Side-chain substitutions in a nanobody designed against a bacterial AsnC-type protein

The target is a bacterial protein containing an AsnC-type helix-turn-helix domain. The site lies mainly on its N-terminal helices and adjoining loops, with a loop from near the C-terminus along one edge. None of these nanobodies has been made or tested; all structures and binding effects are computed predictions.

Target sequence: MKFPALDLIDRCLLDLLQADARQSLDRLAEAVSLSAPAVQRRIKRLRESGVIVRDAVEIQPAAVGLPMTFIVTVELEHERADQVDKFRRKVANEALVQQCYYVTGDSDFVIIALAQSMDDFEAMTRRLFFDDANIRRFRTAVVMGKPLRSLAVPANYVADPPQRGSAAGS

Starting nanobody sequence: QVQLVESGGGLVQSGDSLRLSCTASGRSLSDLAVGWYRQAPGKRRELVADIRRTGRIQYADSVKGRFTISRDNTKDTVYLQMNSLKPEDTAVYYCNAYIVEELRAYWGKGTQVTVSS

Computed backbone of the complex, before any changes:
Amino acid sequence: MKFPALDLIDRCLLDLLQADARQSLDRLAEAVSLSAPAVQRRIKRLRESGVIVRDAVEIQPAAVGLPMTFIVTVELEHERADQVDKFRRKVANEALVQQCYYVTGDSDFVIIALAQSMDDFEAMTRRLFFDDANIRRFRTAVVMGKPLRSLAVPANYVADPPQRGSAAGS
Amino acid sequence: QVQLVESGGGLVQSGDSLRLSCTASGRSLSDLAVGWYRQAPGKRRELVADIRRTGRIQYADSVKGRFTISRDNTKDTVYLQMNSLKPEDTAVYYCNAYIVEELRAYWGKGTQVTVSS
């Protein structure tokens, strides 16, 4: 997927909206010193182009009876494309799974899951992993304490790309 | 409070060159993303070029190959070198900086560039 080029104003608006999406159009316009219609046009373009994926709310899991968070690493026996896709679809159907990443390294997937209790989590692992011959191993860690949890993307942070032929990488 | 000041605009003929300068009061530009925008009468303000703190640069398609943005940290100045100017480059040129820790963008008052045929 190819996204439009973003200028400095677009990036500023993305940072502002991630900090407080309920800000009025007038406050956003003041922050970037543009008219409200100019800001509105930019935000509309950012949504239509897919740079802004969607508007959503963040909920405290404990407030809805899901106080526990688990990190699960999964090793598959075989990693053919169809097997990876099958696993991803199974995980996508599990309501307690918040995030699932296909990764490099010693494990194939890293999963973030919510649960009501240890027993609730164990039942989830049986649904996902029990009787799946392609699961070599999974390991769990219980999240302790209050996690730093954010999906925010720093819209104005970019390291220089590697330069071909310069040899001196930074 | 940051104030940006543009300079170097003027009246020139088609094919001429100009160099615009942007400086700041109250803050160094060396650790900021800085951009040049332009606005012709009756048109929307549009990006011309920007340079990030990391040195990454982008240009509008209409100026690629003719304009060059650069940063001189010894003078704390961002430049826009404009070569092979055309009448359609006529506009007010604005410097812009985004200060991440404030979540605010600042603009200069602009400098007029007029290119006659």

Numbering runs sequentially along each chain and follows no antibody scheme. In the starting model, the nanobody's CDR3 lies across target Cys12, Asp15, Leu16, Ala31 and Val32. CDR1 and CDR2 meet target Leu8, and CDR2 also reaches Val158 and Ala159. From the framework, Tyr37 hydrogen-bonds to target Asp7, and Trp107 rests on target Ile9, Ser33 and Leu34. Every substitution is in the nanobody, and each variant is built on and compared with the template, meaning the best design so far.

The first variant has lysine in place of Arg104, a CDR3 residue that only grazes target Cys12, Glu30 and Ala31. The substitution is expected to leave the strength of the complex about the same, and it is not kept. Lys104 rests against target Ala31, and one long, positive side chain seems able to stand in for the other.

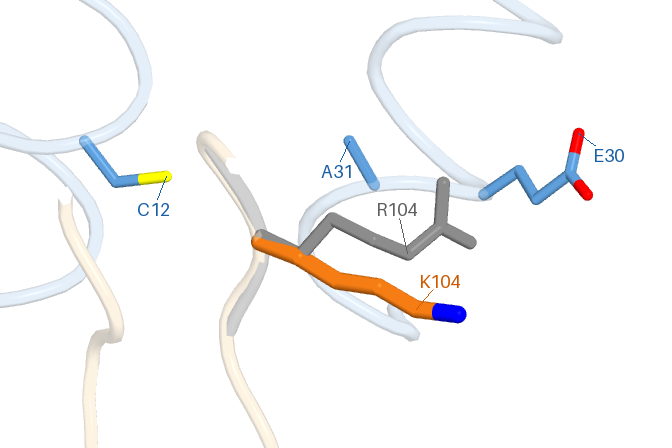
Lysine (orange) in place of Arg104 (gray), with target Cys12, Glu30 and Ala31 (blue). Only one of the repeated predictions is pictured each time, with dashes for its possible hydrogen bonds; the description keeps to bonds found in a majority of the models.

At the same lightly engaged position, the next variant has tyrosine in place of Arg104. The predicted outcome is a large loss of binding, so arginine stays. No reliable bound arrangement emerges. A rigid, neutral ring may fit poorly near target Glu30, where arginine and lysine both offer flexibility and an opposite charge.

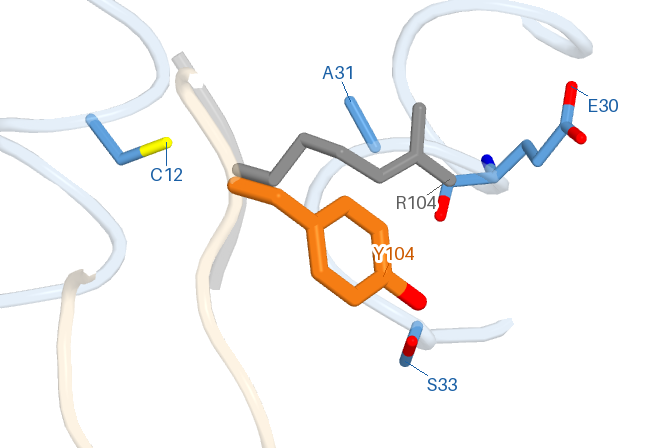
Tyrosine in place of Arg104, laid onto the template's pose beside target Cys12, Glu30, Ala31 and Ser33.

Isoleucine in place of Leu103 comes with glycine in place of Ala105, both in CDR3. Leu103 contacts target Leu16, while Ala105 touches target Val32 and shares a backbone hydrogen bond with target Ala31. This variant is predicted to bind far less strongly than the template and is dropped. Its placement is uncertain. Glycine may loosen the backbone pairing, or isoleucine's branch may distort the loop, but the two effects cannot be separated.

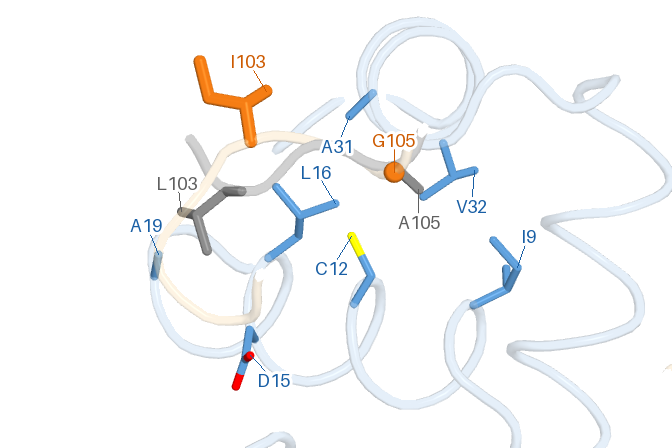
Isoleucine in place of Leu103 and glycine in place of Ala105, on the template's pose with target Ile9, Cys12, Asp15, Leu16, Ala19, Ala31 and Val32.

Serine in place of Asp50 shortens a CDR2 side chain that lies against target Leu8. It is expected to weaken the complex and is not adopted. The model cannot place this variant with confidence, and the old contact alone does not explain why aspartate is preferred beside a leucine.

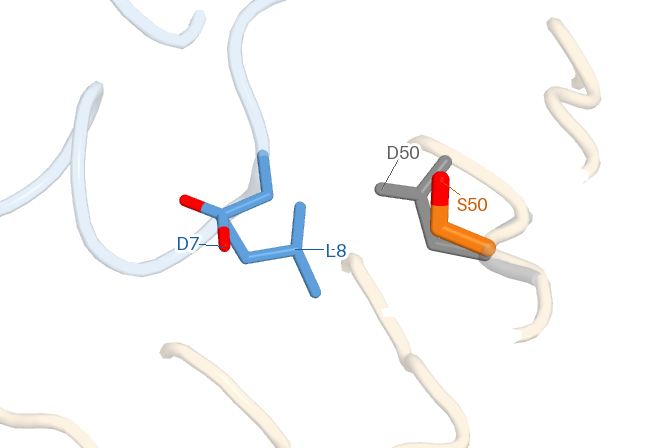
Serine in place of Asp50, on the template's pose with target Asp7 and Leu8.

Also in CDR2, tyrosine goes in place of Arg52, which touches target Val158 and sits close to the like charge of target Arg11. The computed outcome is a large gain in binding, and this variant becomes the template. Tyr52 packs against target Leu8, Arg11 and Ala159, and hydrogen-bonds to Arg11 and the backbone of Leu6. Relief of the repulsion between two arginines is a likely cause, with the ring's contacts possibly adding to it.

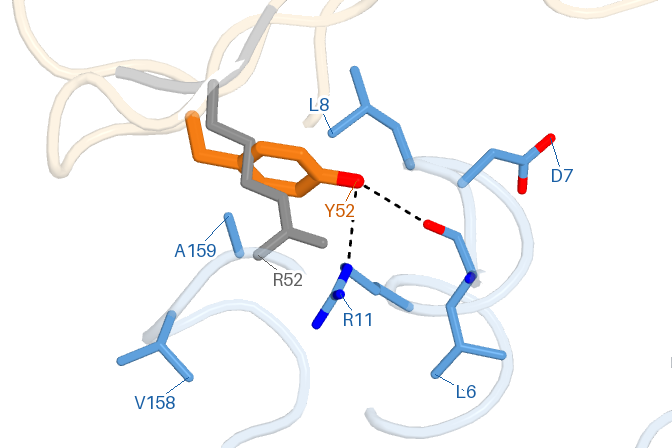
Tyrosine in place of Arg52, with target Leu6, Asp7, Leu8, Arg11, Val158 and Ala159.

Asparagine in place of Thr54 is paired with threonine in place of Val100. Thr54, in CDR2, now just brushes target Ala159, and Val100, in CDR3, contacts target Asn156. The variant is predicted to bind about as strongly as the template, which stays. Asn54 settles against target Ala159 and Thr100 hydrogen-bonds to target Asn156. A polar contact at the edge of a site may do little more than replace one with water.

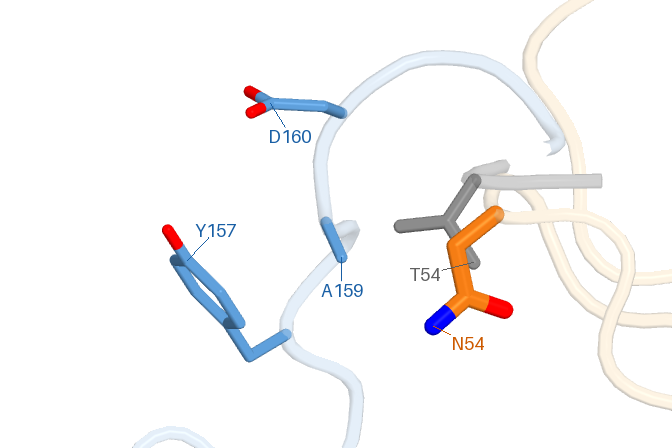
Asparagine in place of Thr54, with target Tyr157, Ala159 and Asp160.

Arginine in place of Tyr98 changes a CDR3 residue that lies on target Cys12, Asp15 and Asn156 and hydrogen-bonds to Asp15. The substitution is expected to weaken the complex greatly and is discarded. No dependable pose is found. Although arginine could in principle pair with the aspartate, this spot appears to need the packing surface of the tyrosine ring.

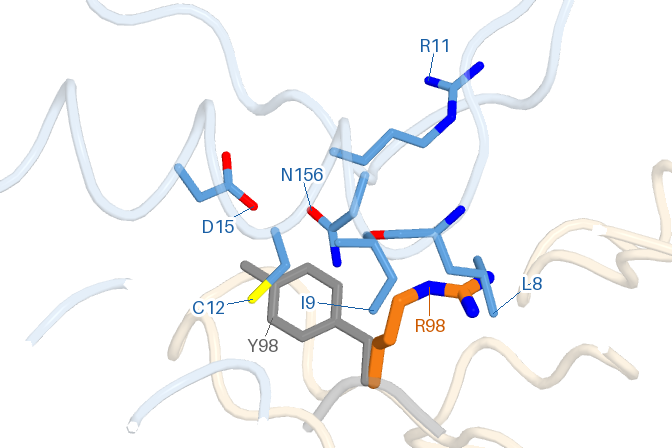
Arginine in place of Tyr98, on the template's pose with target Leu8, Ile9, Arg11, Cys12, Asp15 and Asn156.

The next variant has valine in place of Thr54 and isoleucine in place of Arg104. In the template, Thr54 skims target Ala159 and Arg104 hydrogen-bonds to the backbone of target Glu30. The predicted outcome is a large loss of binding, and neither is kept. The binding geometry is unresolved. Losing the flexible, positive side chain at 104 would fit the earlier tyrosine result, though the valine may share responsibility.

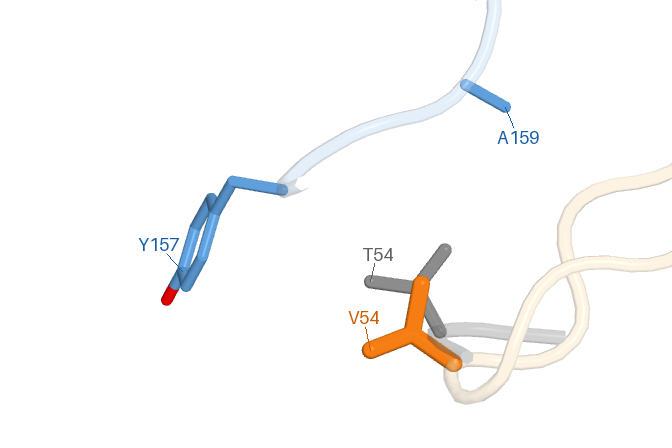
Valine in place of Thr54, on the template's pose with target Tyr157 and Ala159.

In CDR1, methionine in place of Val34 and alanine in place of Gly35 enlarge two residues that scarcely reach target Leu8. The variant is modelled as binding less strongly than the template and is set aside. Met34 remains marginal, while Ala35 and the nanobody's Tyr98 now press on target Leu8. These added contacts do not explain the loss; crowding within the nanobody is one possibility.

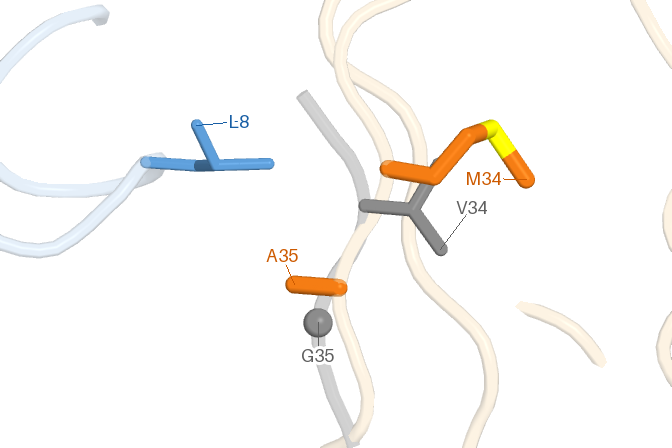
Methionine in place of Val34 and alanine in place of Gly35, with target Leu8.

Aspartate in place of Gly35, at the fringe of target Leu8, comes with isoleucine in place of Arg53, a CDR2 residue with no consistent target contact. The pair is expected to weaken the complex severely and is rejected. No convincing complex is modelled. Burying a charge beside the leucine could be costly, but the change at 53 cannot be excluded as a cause.

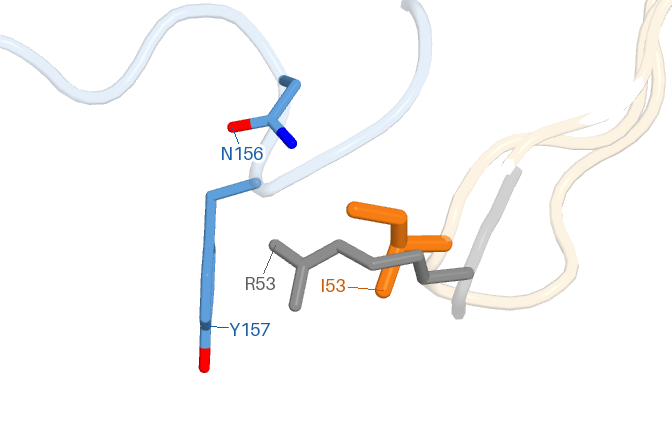
Isoleucine in place of Arg53, on the template's pose with target Asn156 and Tyr157.

Threonine in place of Val100 returns, now with isoleucine in place of Ala105. Val100 touches target Asn156, and Ala105 meets target Val32 and the backbone of Ala31. The predicted outcome is a gain in binding, and both enter the template. Thr100 stays against target Asn156. Ile105 keeps the backbone bond and spans target Leu8, Cys12 and Val32. In the framework, Tyr37 gains contact with target Ile9, while Trp107 loses its packing on target Ser33 and Leu34. Fuller coverage of a hydrophobic patch by isoleucine is the likeliest reason, although neither substitution is assessed alone.

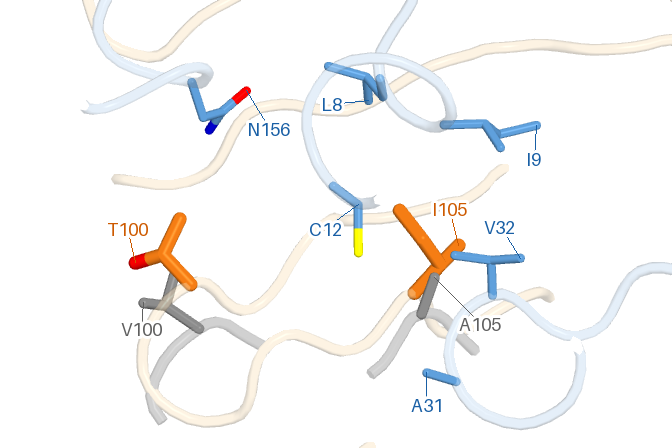
Threonine in place of Val100 and isoleucine in place of Ala105, with target Leu8, Ile9, Cys12, Ala31, Val32 and Asn156.

Aspartate in place of Ala33 is combined with asparagine in place of Thr54. Ala33, in CDR1, rests on target Leu8, and Thr54 now contacts target Val158 and hydrogen-bonds to its backbone. The variant is predicted to bind more strongly than the template and replaces it. Asp33 keeps the leucine contact and adds a hydrogen bond to target Asn156, which Thr100 no longer packs against. Asn54 touches target Val158 without the backbone bond. The nanobody's Arg53 also reaches that valine, and its Tyr98 reaches target Leu8. The new hydrogen bond and closer packing may both help, so the credit belongs to the pair.

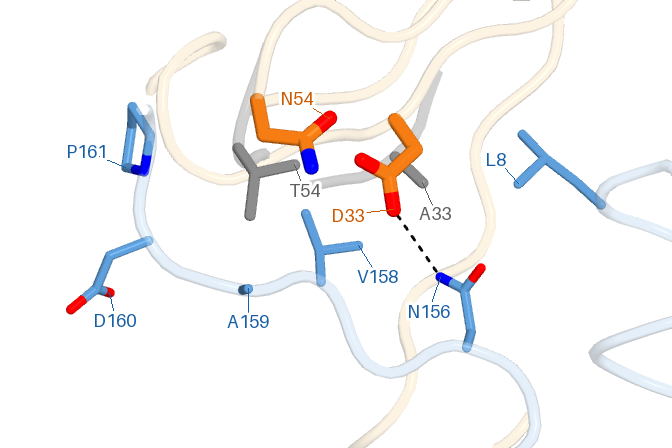
Aspartate in place of Ala33 and asparagine in place of Thr54, with target Leu8, Asn156, Val158, Ala159, Asp160 and Pro161.

Asparagine in place of Tyr52 exchanges a ring that contacts target Leu8 and Arg11, and hydrogen-bonds to the latter, for a small amide. It is expected to leave the complex about as strong as before, and tyrosine is retained. Asn52 touches target Val158 instead. That two such different neutral residues perform alike suggests that the earlier gain here comes largely from removing the arginine.

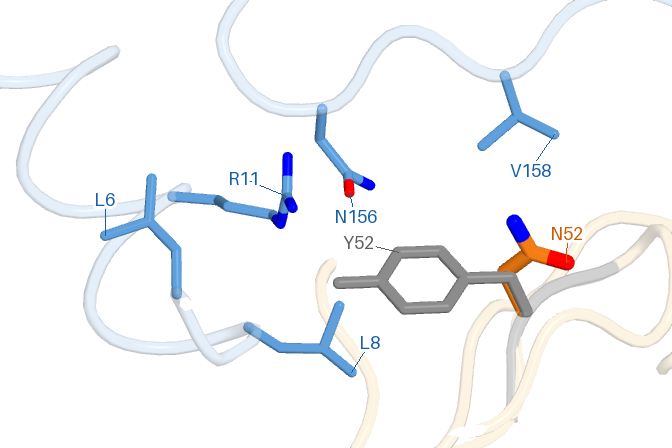
Asparagine in place of Tyr52, with target Leu6, Leu8, Arg11, Asn156 and Val158.

Alanine in place of that same Tyr52 comes with aspartate in place of Asn96, a CDR3 residue in faint contact with target Leu8 and Ile9. The computed outcome is a large loss of binding, and the template stands. The variant has no well-defined position on the target. Alanine may be too small at 52, or a charge at 96 may be unwelcome beside two hydrophobic side chains.

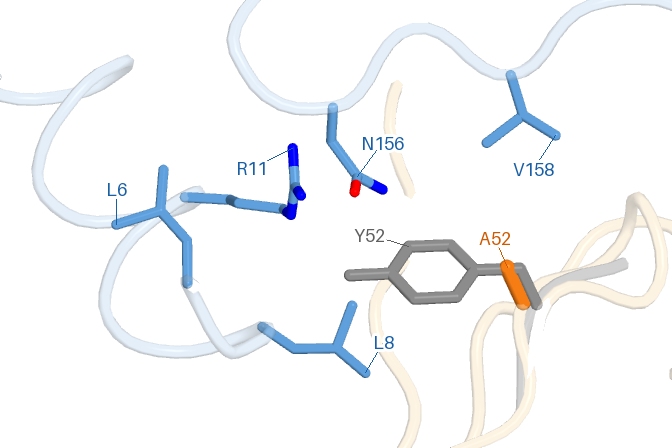
Alanine in place of Tyr52, on the template's pose with target Leu6, Leu8, Arg11, Asn156 and Val158.

Histidine in place of Asn96 alters the same faint contact, alongside threonine in place of Leu103, which now lies on target Asp15 and Leu16. The variant is predicted to bind less strongly than the template and is not carried forward. His96 packs against target Leu8, and Thr103 keeps both of the leucine's partners. Elsewhere, the nanobody's Tyr37 trades packing on target Asp7 for a hydrogen bond to target Arg42, and its Asp50 engages target Leu8. Its Arg53 and Tyr98 lose target Val158 and Leu8, respectively. Histidine may be shifting the interface, while threonine offers less hydrophobic surface.

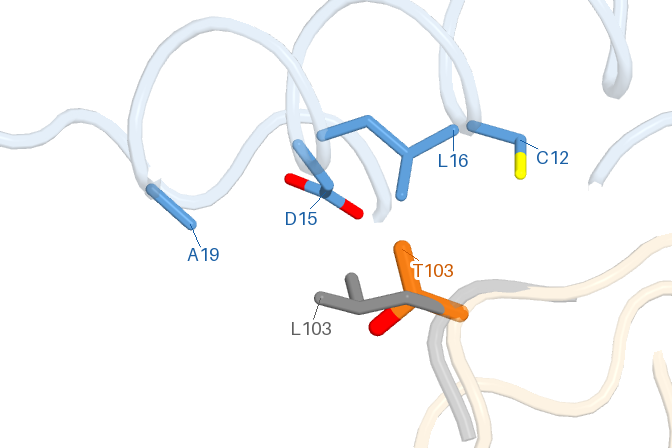
Threonine in place of Leu103, with target Cys12, Asp15, Leu16 and Ala19.

Asparagine in place of Arg56 neutralizes a CDR2 position near target Arg11. It is expected to make no real difference to the strength of the complex and is not kept. Asn56 makes no lasting target contact. Any repulsion here is probably mild, perhaps because Arg56 can turn toward solvent.

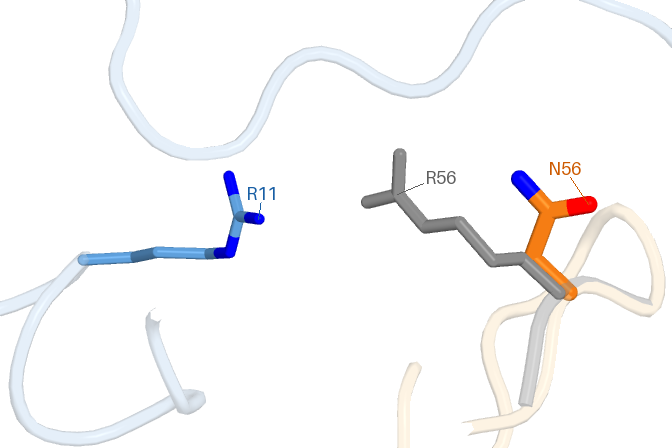
Asparagine in place of Arg56, with target Arg11.

Phenylalanine in place of Asp33 is paired with aspartate in place of Tyr98. Asp33 links target Leu8 and Asn156, while Tyr98 now covers target Leu8, Arg11, Cys12, Asp15 and Asn156, still hydrogen-bonding to Asp15. The predicted outcome is a large loss of binding, and the pair is dropped. No trustworthy pose results. Aspartate at 98 removes the ring and probably repels target Asp15, and phenylalanine cannot supply the hydrogen bond at 33.

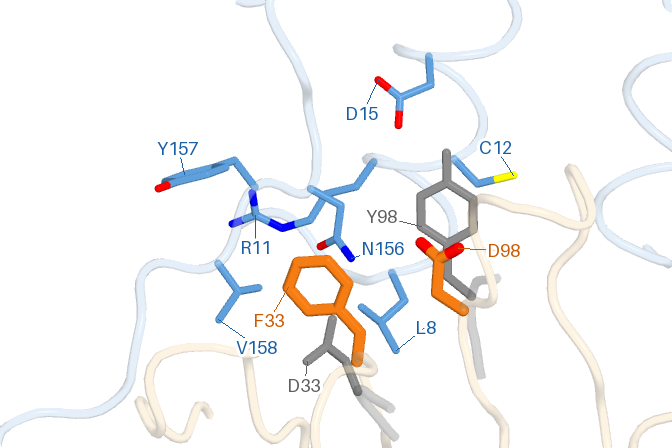
Phenylalanine in place of Asp33 and aspartate in place of Tyr98, on the template's pose with target Leu8, Arg11, Cys12, Asp15, Asn156, Tyr157 and Val158.

Aspartate in place of Tyr98 is also combined with glutamine in place of Arg53, which leans on target Val158. This variant is predicted to bind far less strongly than the template, which is retained. Its placement is again uncertain. The shared loss of Tyr98 is the simplest explanation for both results, and it agrees with the effect of arginine alone at that position.

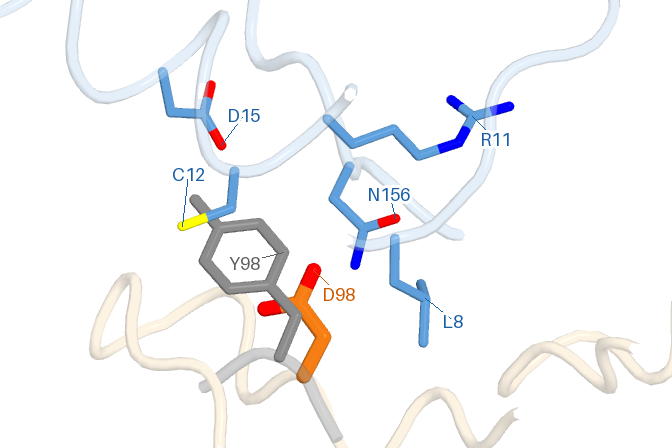
Aspartate in place of Tyr98, on the template's pose with target Leu8, Arg11, Cys12, Asp15 and Asn156.

The best design overall carries Asp33, Tyr52, Asn54, Thr100 and Ile105. It is predicted to bind far better than the starting nanobody, and its interface is modelled with confidence.

Final nanobody sequence: QVQLVESGGGLVQSGDSLRLSCTASGRSLSDLDVGWYRQAPGKRRELVADIYRNGRIQYADSVKGRFTISRDNTKDTVYLQMNSLKPEDTAVYYCNAYITEELRIYWGKGTQVTVSS

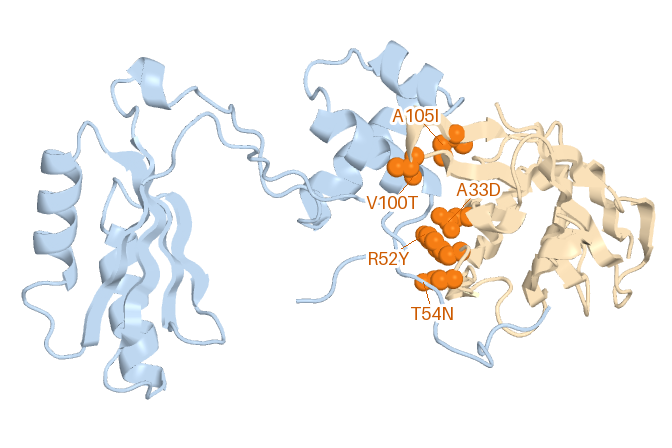
The whole final complex, with the target in pale blue, the nanobody in pale orange and the side chains that differ from the start as orange spheres.

The predictions favor a binder that covers the hydrophobic surface formed by target Leu8, Ile9, Cys12, Leu16 and Val32 while satisfying the polar groups around it. In CDR3, that means tyrosine at 98 to pack on the helix and bond to target Asp15, and a flexible, positive side chain at 104. In CDR2, it means aspartate at 50 and a neutral polar residue, tyrosine or asparagine, at 52 beside target Arg11. Leucine at 103, isoleucine at 105 with threonine at 100, and aspartate at 33 with asparagine at 54 are also favored, though only on the evidence of paired substitutions. The nanobody's Tyr37, Leu47, Gln58 and Trp107 contribute further modelled contacts, but no variant probes them.

The predictions argue most clearly against replacing Tyr98, or placing arginine at 52, tyrosine at 104 or serine at 50. More tentatively, they disfavor added bulk or negative charge at 35 and 96, both near target Leu8, and smaller side chains at 103 and 105. Extra contact with that leucine does not by itself bring stronger predicted binding.